# Side-chain edits in a minibinder against Cas2

The starting design was a 65-residue minibinder modelled against the CRISPR-associated endoribonuclease Cas2 from Actinomycetes.

Target sequence: MATLTVIAAYDVREDDRRARLAALLQAYGDRVQKSVFVMMLEEEELEELRGHVGRIIDPKTDSFLVYRQCSPCWDKQLTVGQARTPSPVRYWAVF

Starting design: SNISERKTDLLSWLAYALAGGEEIDKDFFIFVKIIIRDFEDDEEVTEESLEDVEFIKEKIKELLN

Computed backbone of the complex, before any changes:
């Protein structure tokens, strides 16, 4: 099965909703910061997670965002805009 | 610890994404803001990542203004 590595970050003000969200995410992955988790999910699990989160958060005040972290995503960026790079390291300043 | 290494990889990934000049939606900036806030609030985070945090914050300011 194809597995996605994703990073989830949230901003939930209310303590009970925040605790419930954190508990949910701990069932799916690993906390890397107070409000940030890394998870390895199948696409179906990501869809299920989205549903569970929707039942916890208040969309008027809370934020929950998920972005995919992967090496192929970086390679796809090689064709983006005006700055195409075959090797990301060769064209970027050292941080 | 693997957790400390994952935090470092996360910041490096964000810095490279922002440096790439790719069009980035506004939700991504909220995503990055949360990560930077948590990083700065966590005194256990390594100092070697501070340059990445500074770069990310400057890129955010440029794109929001």
């Amino acid at each position: 099965m194809a597995t996605l590595t994703v990073i989830a970050a949230y901003d939930v003000r209310e303590d009970d909703r925040r605790a419930r969200l954190a508990a949910l995410l701990q069932a799916y992955g690993d906390r890397v910061q107070k409000s940030v988790f890394v998870m390895m999910l199948e696409e179906e699990e990501l869809e299920e997670l989205r549903g569970h989160v929707g039942r916890i958060i208040d969309p008027k005040t809370d934020s929950f965002l998920v972005y995919r972290q992967c090496s192929p995503c970086w390679d796809k960026q090689l064709t983006v805009g005006q700055a195409r790079t075959p090797s990301p390291v060769r064209y970027w300043a050292v941080f | 610890s693997n957790i400390s290494e994952r935090k470092t990889d996360l910041l490096s990934w964000l810095a490279y994404a922002l440096a790439g000049g790719e069009e980035i939606d506004k939700d991504f900036f909220i995503f990055v803001k949360i990560i930077i806030r948590d990083f700065e609030d966590d005194e256990e985070v390594t100092e070697e990542s501070l340059e990445d945090v500074e770069f990310i914050k400057e890129k955010i300011k440029e794109l929001l203004n």

Every structure and outcome here was computed, and no affinity was measured.

Two binder helices lay against the target's strands. On helix 1, Arg6 formed a salt bridge with target Asp30, and Leu10 rested on target Ile7. On helix 2, Phe28, Phe31 and Ile34 covered a patch including target Ile7, Ala9, Leu65 and Tyr67, while the binder's Asp38 hydrogen-bonded to target Ser35. This design served as the first lead, and each variant was made by editing the current lead.

## 1. F28M, I30H, I34R

All three edits fell in helix 2, where Phe28 lay against target Tyr67, Ile30 grazed target Leu65, and Ile34 covered target Ala9, Tyr10 and Asp11. The variant was flagged as probably much looser than the current lead. It could not be placed reliably. Putting a charge on the partly nonpolar patch under Ile34 may have hurt, but no edit was isolated.

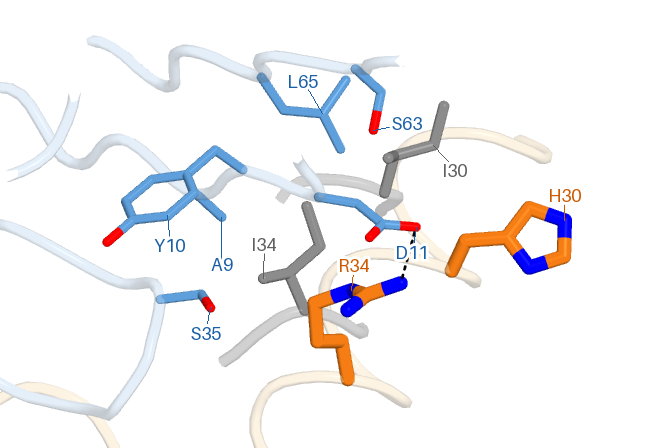
I34R and I30H near target Ala9, Tyr10, Asp11 and Leu65, with old side chains gray, new ones orange and target residues blue. Only one of the repeated predictions is pictured each time, with dashes for its possible hydrogen bonds; the text counts only contacts that most of the models share.

## 2. G21I

Gly21, in the loop after helix 1, had no lasting contact with the target. In silico, G21I lowered affinity sharply. No dependable pose emerged, and the contacts did not explain the loss.

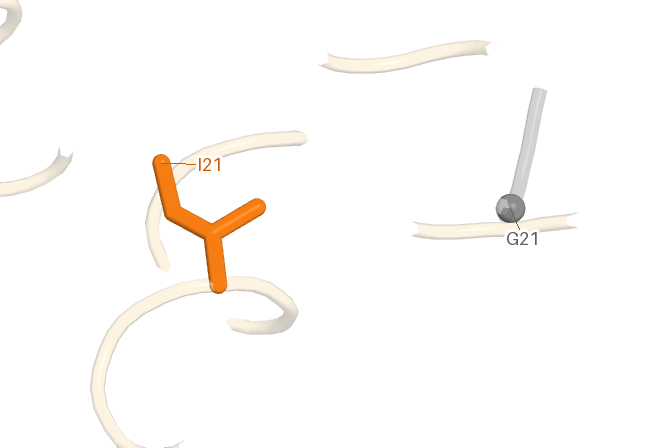
G21I overlaid on the lead's pose, with no target residue close enough to draw.

## 3. R6L, A15S, G20Q

In helix 1, Arg6 paired with target Asp30 and leaned on target Val32, while the binder's Ala15 and Gly20 made no steady contact. Owing to these edits, the modelled complex weakened greatly. Its geometry was uncertain, and the loss could not be assigned to any one edit.

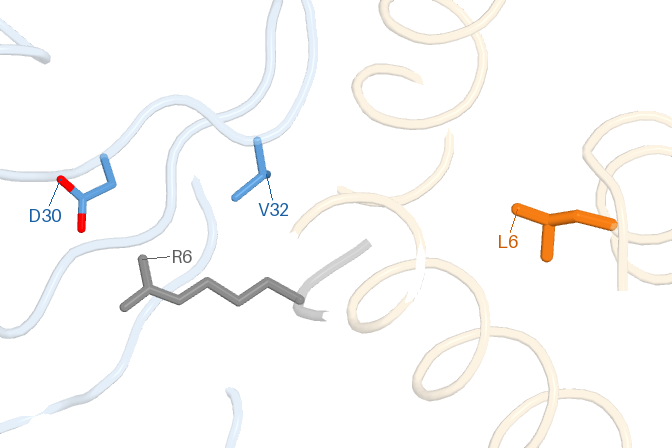
R6L overlaid on the lead's pose beside target Asp30 and Val32.

## 4. I35Y

Ile35 in helix 2 made a backbone hydrogen bond to target Gln33. In the presence of I35Y, predicted binding appeared diminished. The binder found no convincing placement, perhaps because the larger aromatic side chain fitted poorly against the target strand.

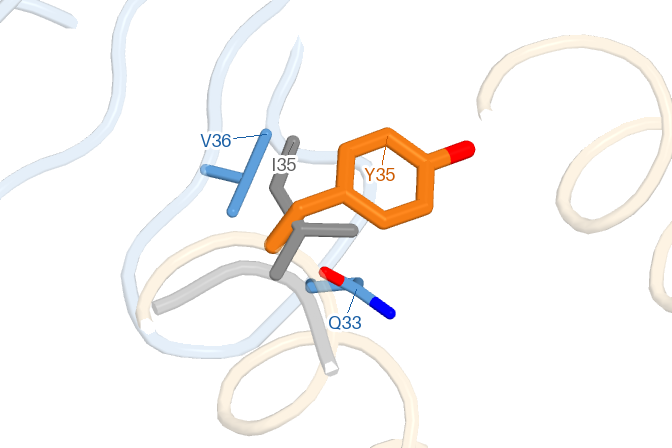
I35Y overlaid on the lead's pose beside target Gln33 and Val36.

## 5. D9Q, G20N, I30R

Asp9 and Gly20 in helix 1 had no steady partners, and Ile30 only brushed target Leu65. The model said these edits strengthened the interface greatly, and the variant became the current lead.

In a shifted pose, Arg30 lay against target Leu65, Gln9 grazed target Gln69, and Asn20 stayed free. The binder's Phe39 and Asp42 engaged target Gln33, while hydrogen bonds from Asp25 to target Tyr67 and from Arg37 to target Ser35 disappeared. Arginine's long hydrocarbon stem may suit the leucine, though the gain belonged to the set.

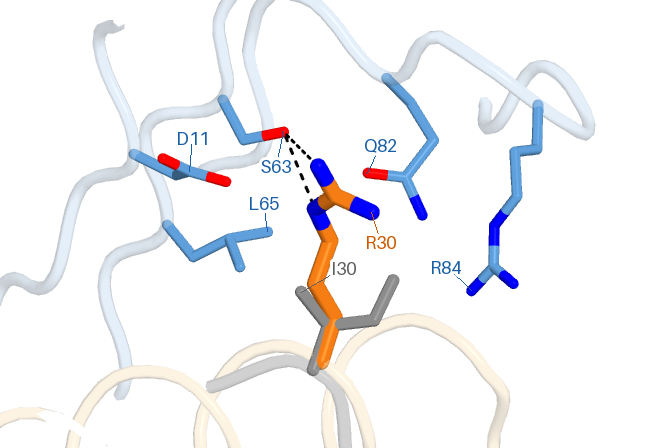
I30R near target Asp11, Ser63 and Leu65, with the old binder laid onto the new pose.

## 6. Q9K

Gln9 in helix 1 made only glancing contact with target Gln69. With Q9K in this binder, predicted binding went down steeply. Lys9 reached target Trp74 and Leu78 and formed a salt bridge with target Asp75. The pose moved, however, and the binder lost Arg6's salt bridge to target Asp30 and Phe28's backbone hydrogen bond to target Tyr67. Those losses may have outweighed the local gains.

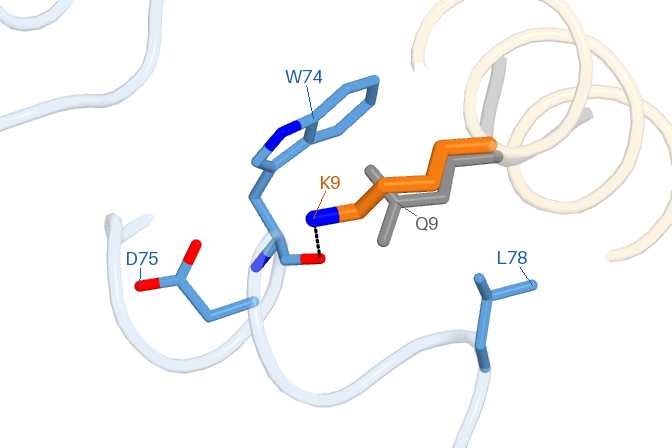
Q9K near target Trp74, Asp75 and Leu78, with the old binder laid onto the new pose.

## 7. K7A, F28D, R37L

Lys7 skimmed target Val32 and Gln33. In helix 2, Phe28 rested on target Tyr67 and Arg37 paired with target Asp11. This variant was flagged as probably far looser than the current lead. No trustworthy pose resulted. A small, charged aspartate would plausibly be a poor substitute for a ring against tyrosine, although the other edits could have contributed.

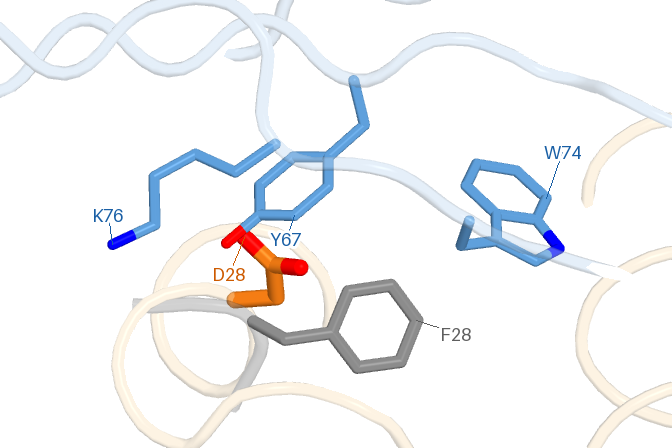
F28D overlaid on the lead's pose near target Tyr67, Trp74 and Lys76.

## 8. R6K, D25S, F28Y

Arg6 bridged to target Asp30, while the binder's Phe28 and, faintly, its loop residue Asp25 touched target Tyr67. In silico, the three edits cut affinity severely. The binder's position was unresolved, leaving the cause unclear. Keeping the charge at position 6 and a ring at 28 was not enough.

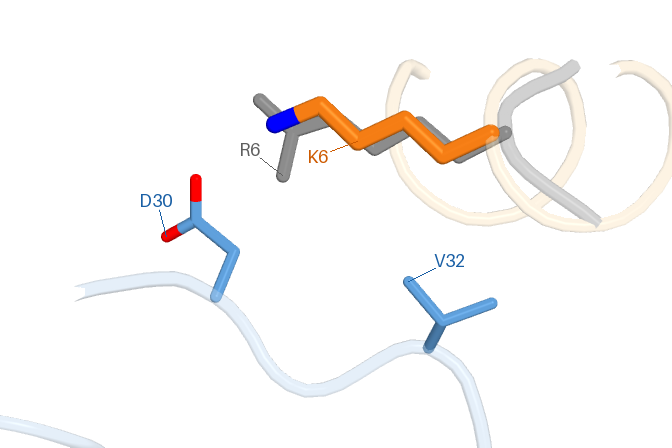
R6K overlaid on the lead's pose beside target Asp30 and Val32.

## 9. R6L, K26P, R30L

Arg6 paired with target Asp30. In helix 2, Lys26 had no steady partner and Arg30 lay on target Leu65. Owing to these edits, the predicted complex weakened markedly and had no settled arrangement. Proline lacks a backbone amide hydrogen and may have disturbed helix 2, and losing Arg30 could also have mattered.

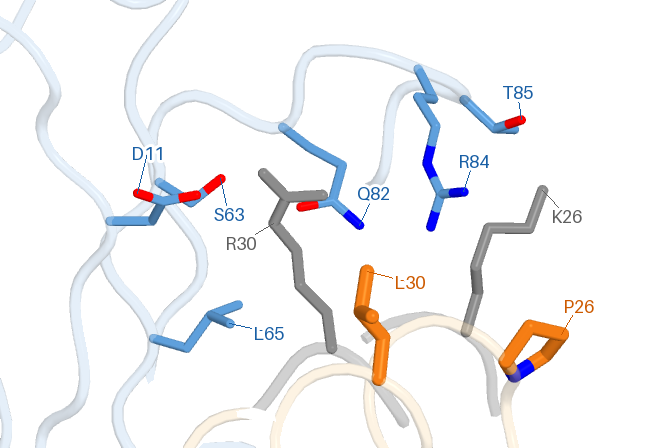
R30L and K26P overlaid on the lead's pose near target Ser63, Leu65 and Arg84.

## 10. R6L

This time Arg6, salt-bridged to target Asp30, was changed alone. In the presence of R6L, predicted binding appeared enhanced, and the edit joined the current lead.

Leu6 nestled against target Asp30 and Val32. As the pose shifted, Ile3 met target Asp30, Trp13 traded target Gln69 for target Tyr67, and Tyr16 reached target Ala83, while Arg37 lost its bridge to target Asp11. Nonpolar packing near the valine apparently served better than the ion pair. The result also pointed to K26P, R30L or both as the trouble in variant 9.

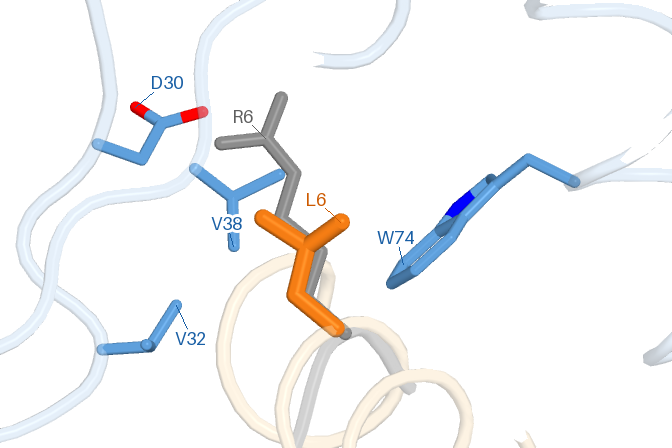
R6L near target Asp30, Val32 and Val38, with the old binder laid onto the new pose.

## 11. Q9R, W13I, F28D

Gln9 now hydrogen-bonded to target Trp74, and Trp13 spanned target Ile7, Tyr67, Trp74 and Gln77. The binder's Phe28 also lay on target Tyr67. With these edits made, computed binding went down sharply. No credible pose remained, plausibly because two large rings had been removed from an aromatic patch.

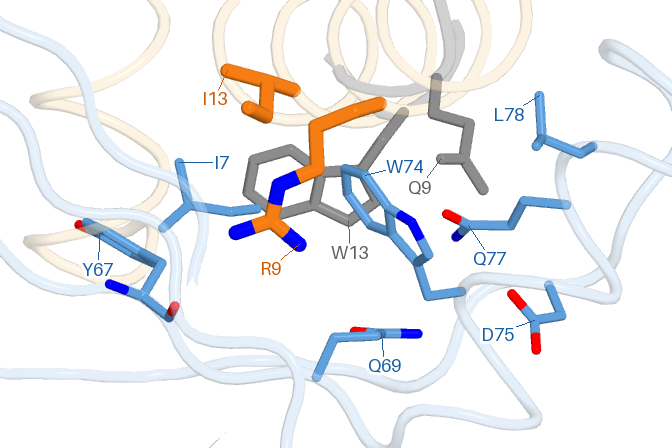
W13I and Q9R overlaid on the lead's pose near target Ile7, Tyr67, Trp74 and Asp75.

## 12. Y16L, I35W, F39H

Tyr16 in helix 1 lay along target Ala83 to Pro86 and hydrogen-bonded to that backbone. In helix 2, Ile35 touched target Val36 and Phe39 touched target Gln33. The variant was flagged as probably much looser than the current lead, and its placement was uncertain. As with I35Y, a bulky ring at position 35 may have crowded the interface, though it was not the only change.

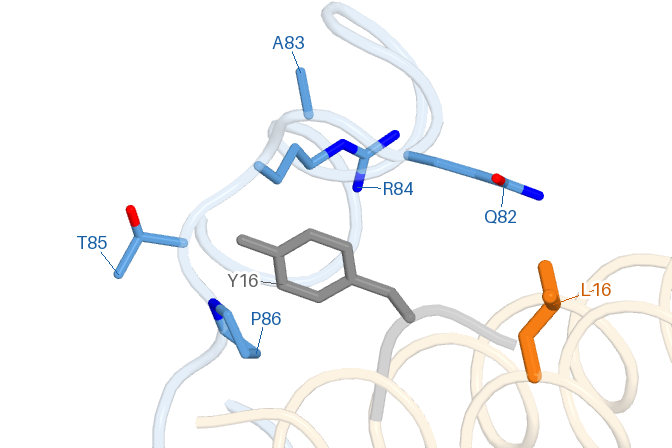
Y16L overlaid on the lead's pose beside target Gln82 to Pro86.

## 13. W13I, Y16T, R30H

Trp13 sat among target Ile7, Tyr67 and Trp74, and the binder's Tyr16 followed target Ala83 to Pro86. Arg30 hydrogen-bonded to target Ser63 while resting on target Leu65. In silico, these edits lowered affinity greatly. No reliable pose was found. All three replacements had less reach, which may have left those surfaces uncovered.

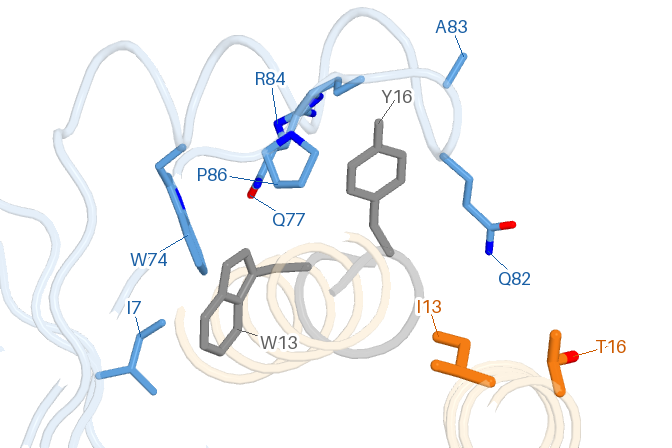
Y16T and W13I overlaid on the lead's pose near target Ile7, Trp74, Ala83 and Arg84.

## 14. L6M, R30K, F39I

Leu6 contacted target Asp30 and Val32. In helix 2, Arg30 engaged target Ser63 and Leu65, and the binder's Phe39 covered target Gln33. Owing to these edits, the modelled complex weakened substantially.

Met6 only grazed target Val38 and Trp74, and the binder's Lys30 scarcely reached target Leu65. Ile39 still met target Gln33, but Asp42 no longer packed there. Looser packing probably explained the loss, despite Arg37 regaining its bridge to target Asp11.

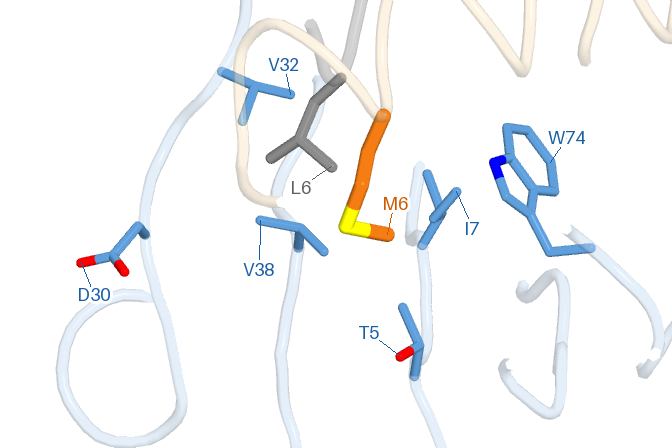
L6M among target Asp30, Val32, Val38 and Trp74.

## 15. Q9R

Gln9 hydrogen-bonded to target Trp74 and lay against it and target Leu78. In the presence of Q9R, predicted binding appeared essentially unaffected, so the current lead kept glutamine.

Arg9 stayed on target Trp74 and bridged to target Asp75. Elsewhere, Arg37 regained target Asp11 and Tyr16 left target Ala83. Lys9 had made the same bridge in variant 6, so that ion pair seemed to offer little net benefit. The result also implicated W13I, F28D or both in variant 11.

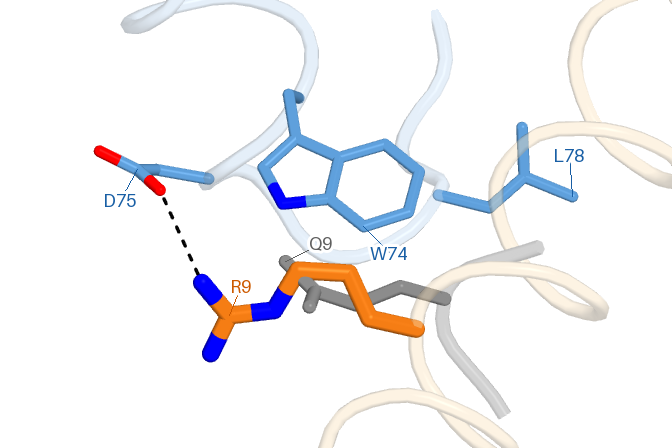
Q9R beside target Trp74, Asp75 and Leu78.

## 16. D38A

Asp38 in helix 2 touched target Gln33 and hydrogen-bonded to both the backbone and the side chain of target Ser35. The model said D38A weakened the interface severely. Ala38 kept only the contact with target Gln33. A methyl group cannot accept hydrogen bonds, so the carboxylate's hold on this target loop was probably a major anchor.

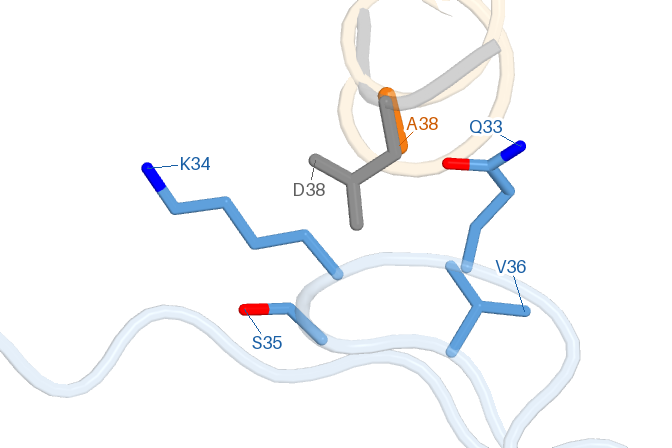
D38A beside target Gln33, Lys34, Ser35 and Val36.

## 17. L10K, E22S, E23D

Leu10 in helix 1 sat on target Ile7. In the binder's loop, Glu22 brushed target Pro88 and Glu23 had no steady partner. With these edits in the binder, predicted binding fell steeply, and no clear pose survived. Burying a lysine against isoleucine was the likeliest cost, although the loop edits were not tested separately.

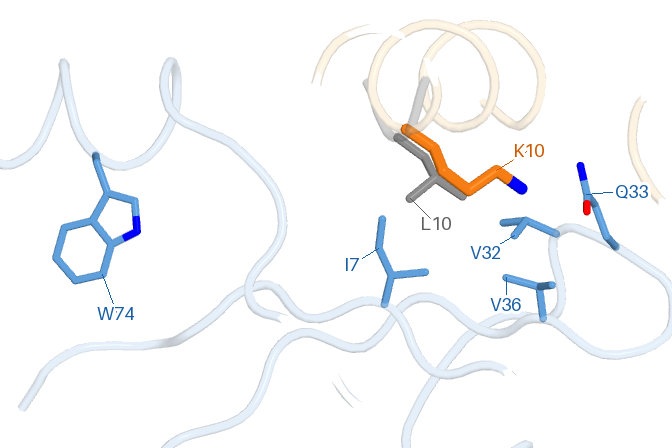
L10K near target Ile7, Val32, Val36 and Trp74.

## 18. D42Y

Asp42, in the loop after helix 2, rested against target Gln33 and hydrogen-bonded to it. D42Y was flagged as probably far looser than the current lead. The variant could not be positioned with confidence. Tyrosine presumably could not reproduce the compact carboxylate's bond to the glutamine.

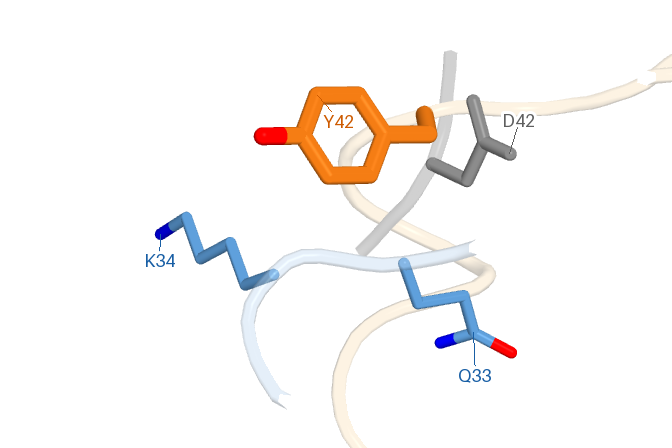
D42Y beside target Gln33 and Lys34.

## 19. G21I

The binder's loop residue Gly21 still had no lasting target contact. In silico, G21I raised affinity, and the variant became the current lead.

Ile21 made no steady contact either, but the pose shifted. Trp13 returned to target Gln69 from target Tyr67, Gln9 stopped packing against target Trp74, and Tyr16 left target Ala83. These contacts did not readily explain the gain. The same edit had fared much worse in variant 2, so its effect apparently depended on the intervening edits, perhaps the neighbouring G20N.

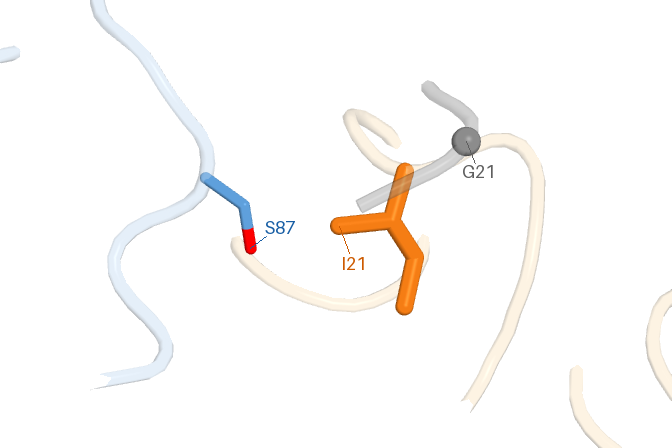
G21I with target Ser87.

## What the predictions favor

The best design overall was variant 19, which carried R6L, D9Q, G20N, G21I and I30R. It had a confidently modelled interface and was predicted to bind far better than the start.

Final design: SNISELKTQLLSWLAYALANIEEIDKDFFRFVKIIIRDFEDDEEVTEESLEDVEFIKEKIKELLN

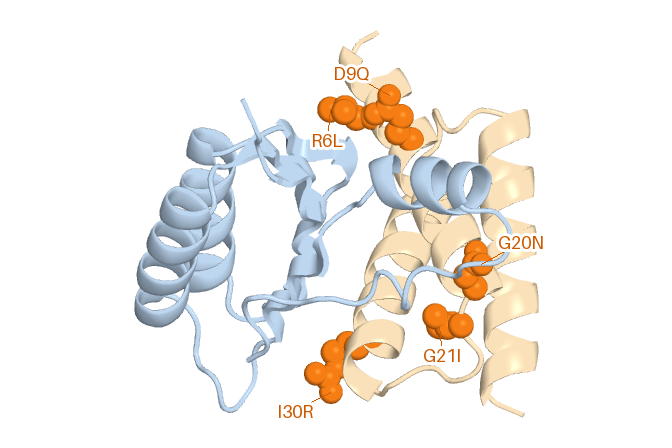
The final complex, with the target pale blue, the binder pale orange and side chains that differ from the start as orange spheres.

The predictions favor a nonpolar face laid over the target's strands. On helix 1, that means Leu6 by target Val32, with Leu10 and the large ring of Trp13 on target Ile7. On helix 2, it means Phe28 on target Tyr67, Phe31 and Ile34 around target Ala9, and a compact Ile35 on target Val36. Of these, only positions 6 and 35 were edited alone, and Phe31 was never varied. Arginine was preferred at position 30, over target Leu65, though always alongside other edits.

At the polar edge, the predictions favor short hydrogen-bond acceptors: Asp38 for the loop at target Lys34 and Ser35, and the binder's Asp42, beside Phe39, for target Gln33. They argue against replacing either aspartate, putting a bulky ring at position 35 or lysine at 9, and, less directly, shrinking the aromatics or adding charge to the nonpolar face. A new salt bridge did not guarantee a predicted gain, and an edit's effect in one design did not always carry over to another.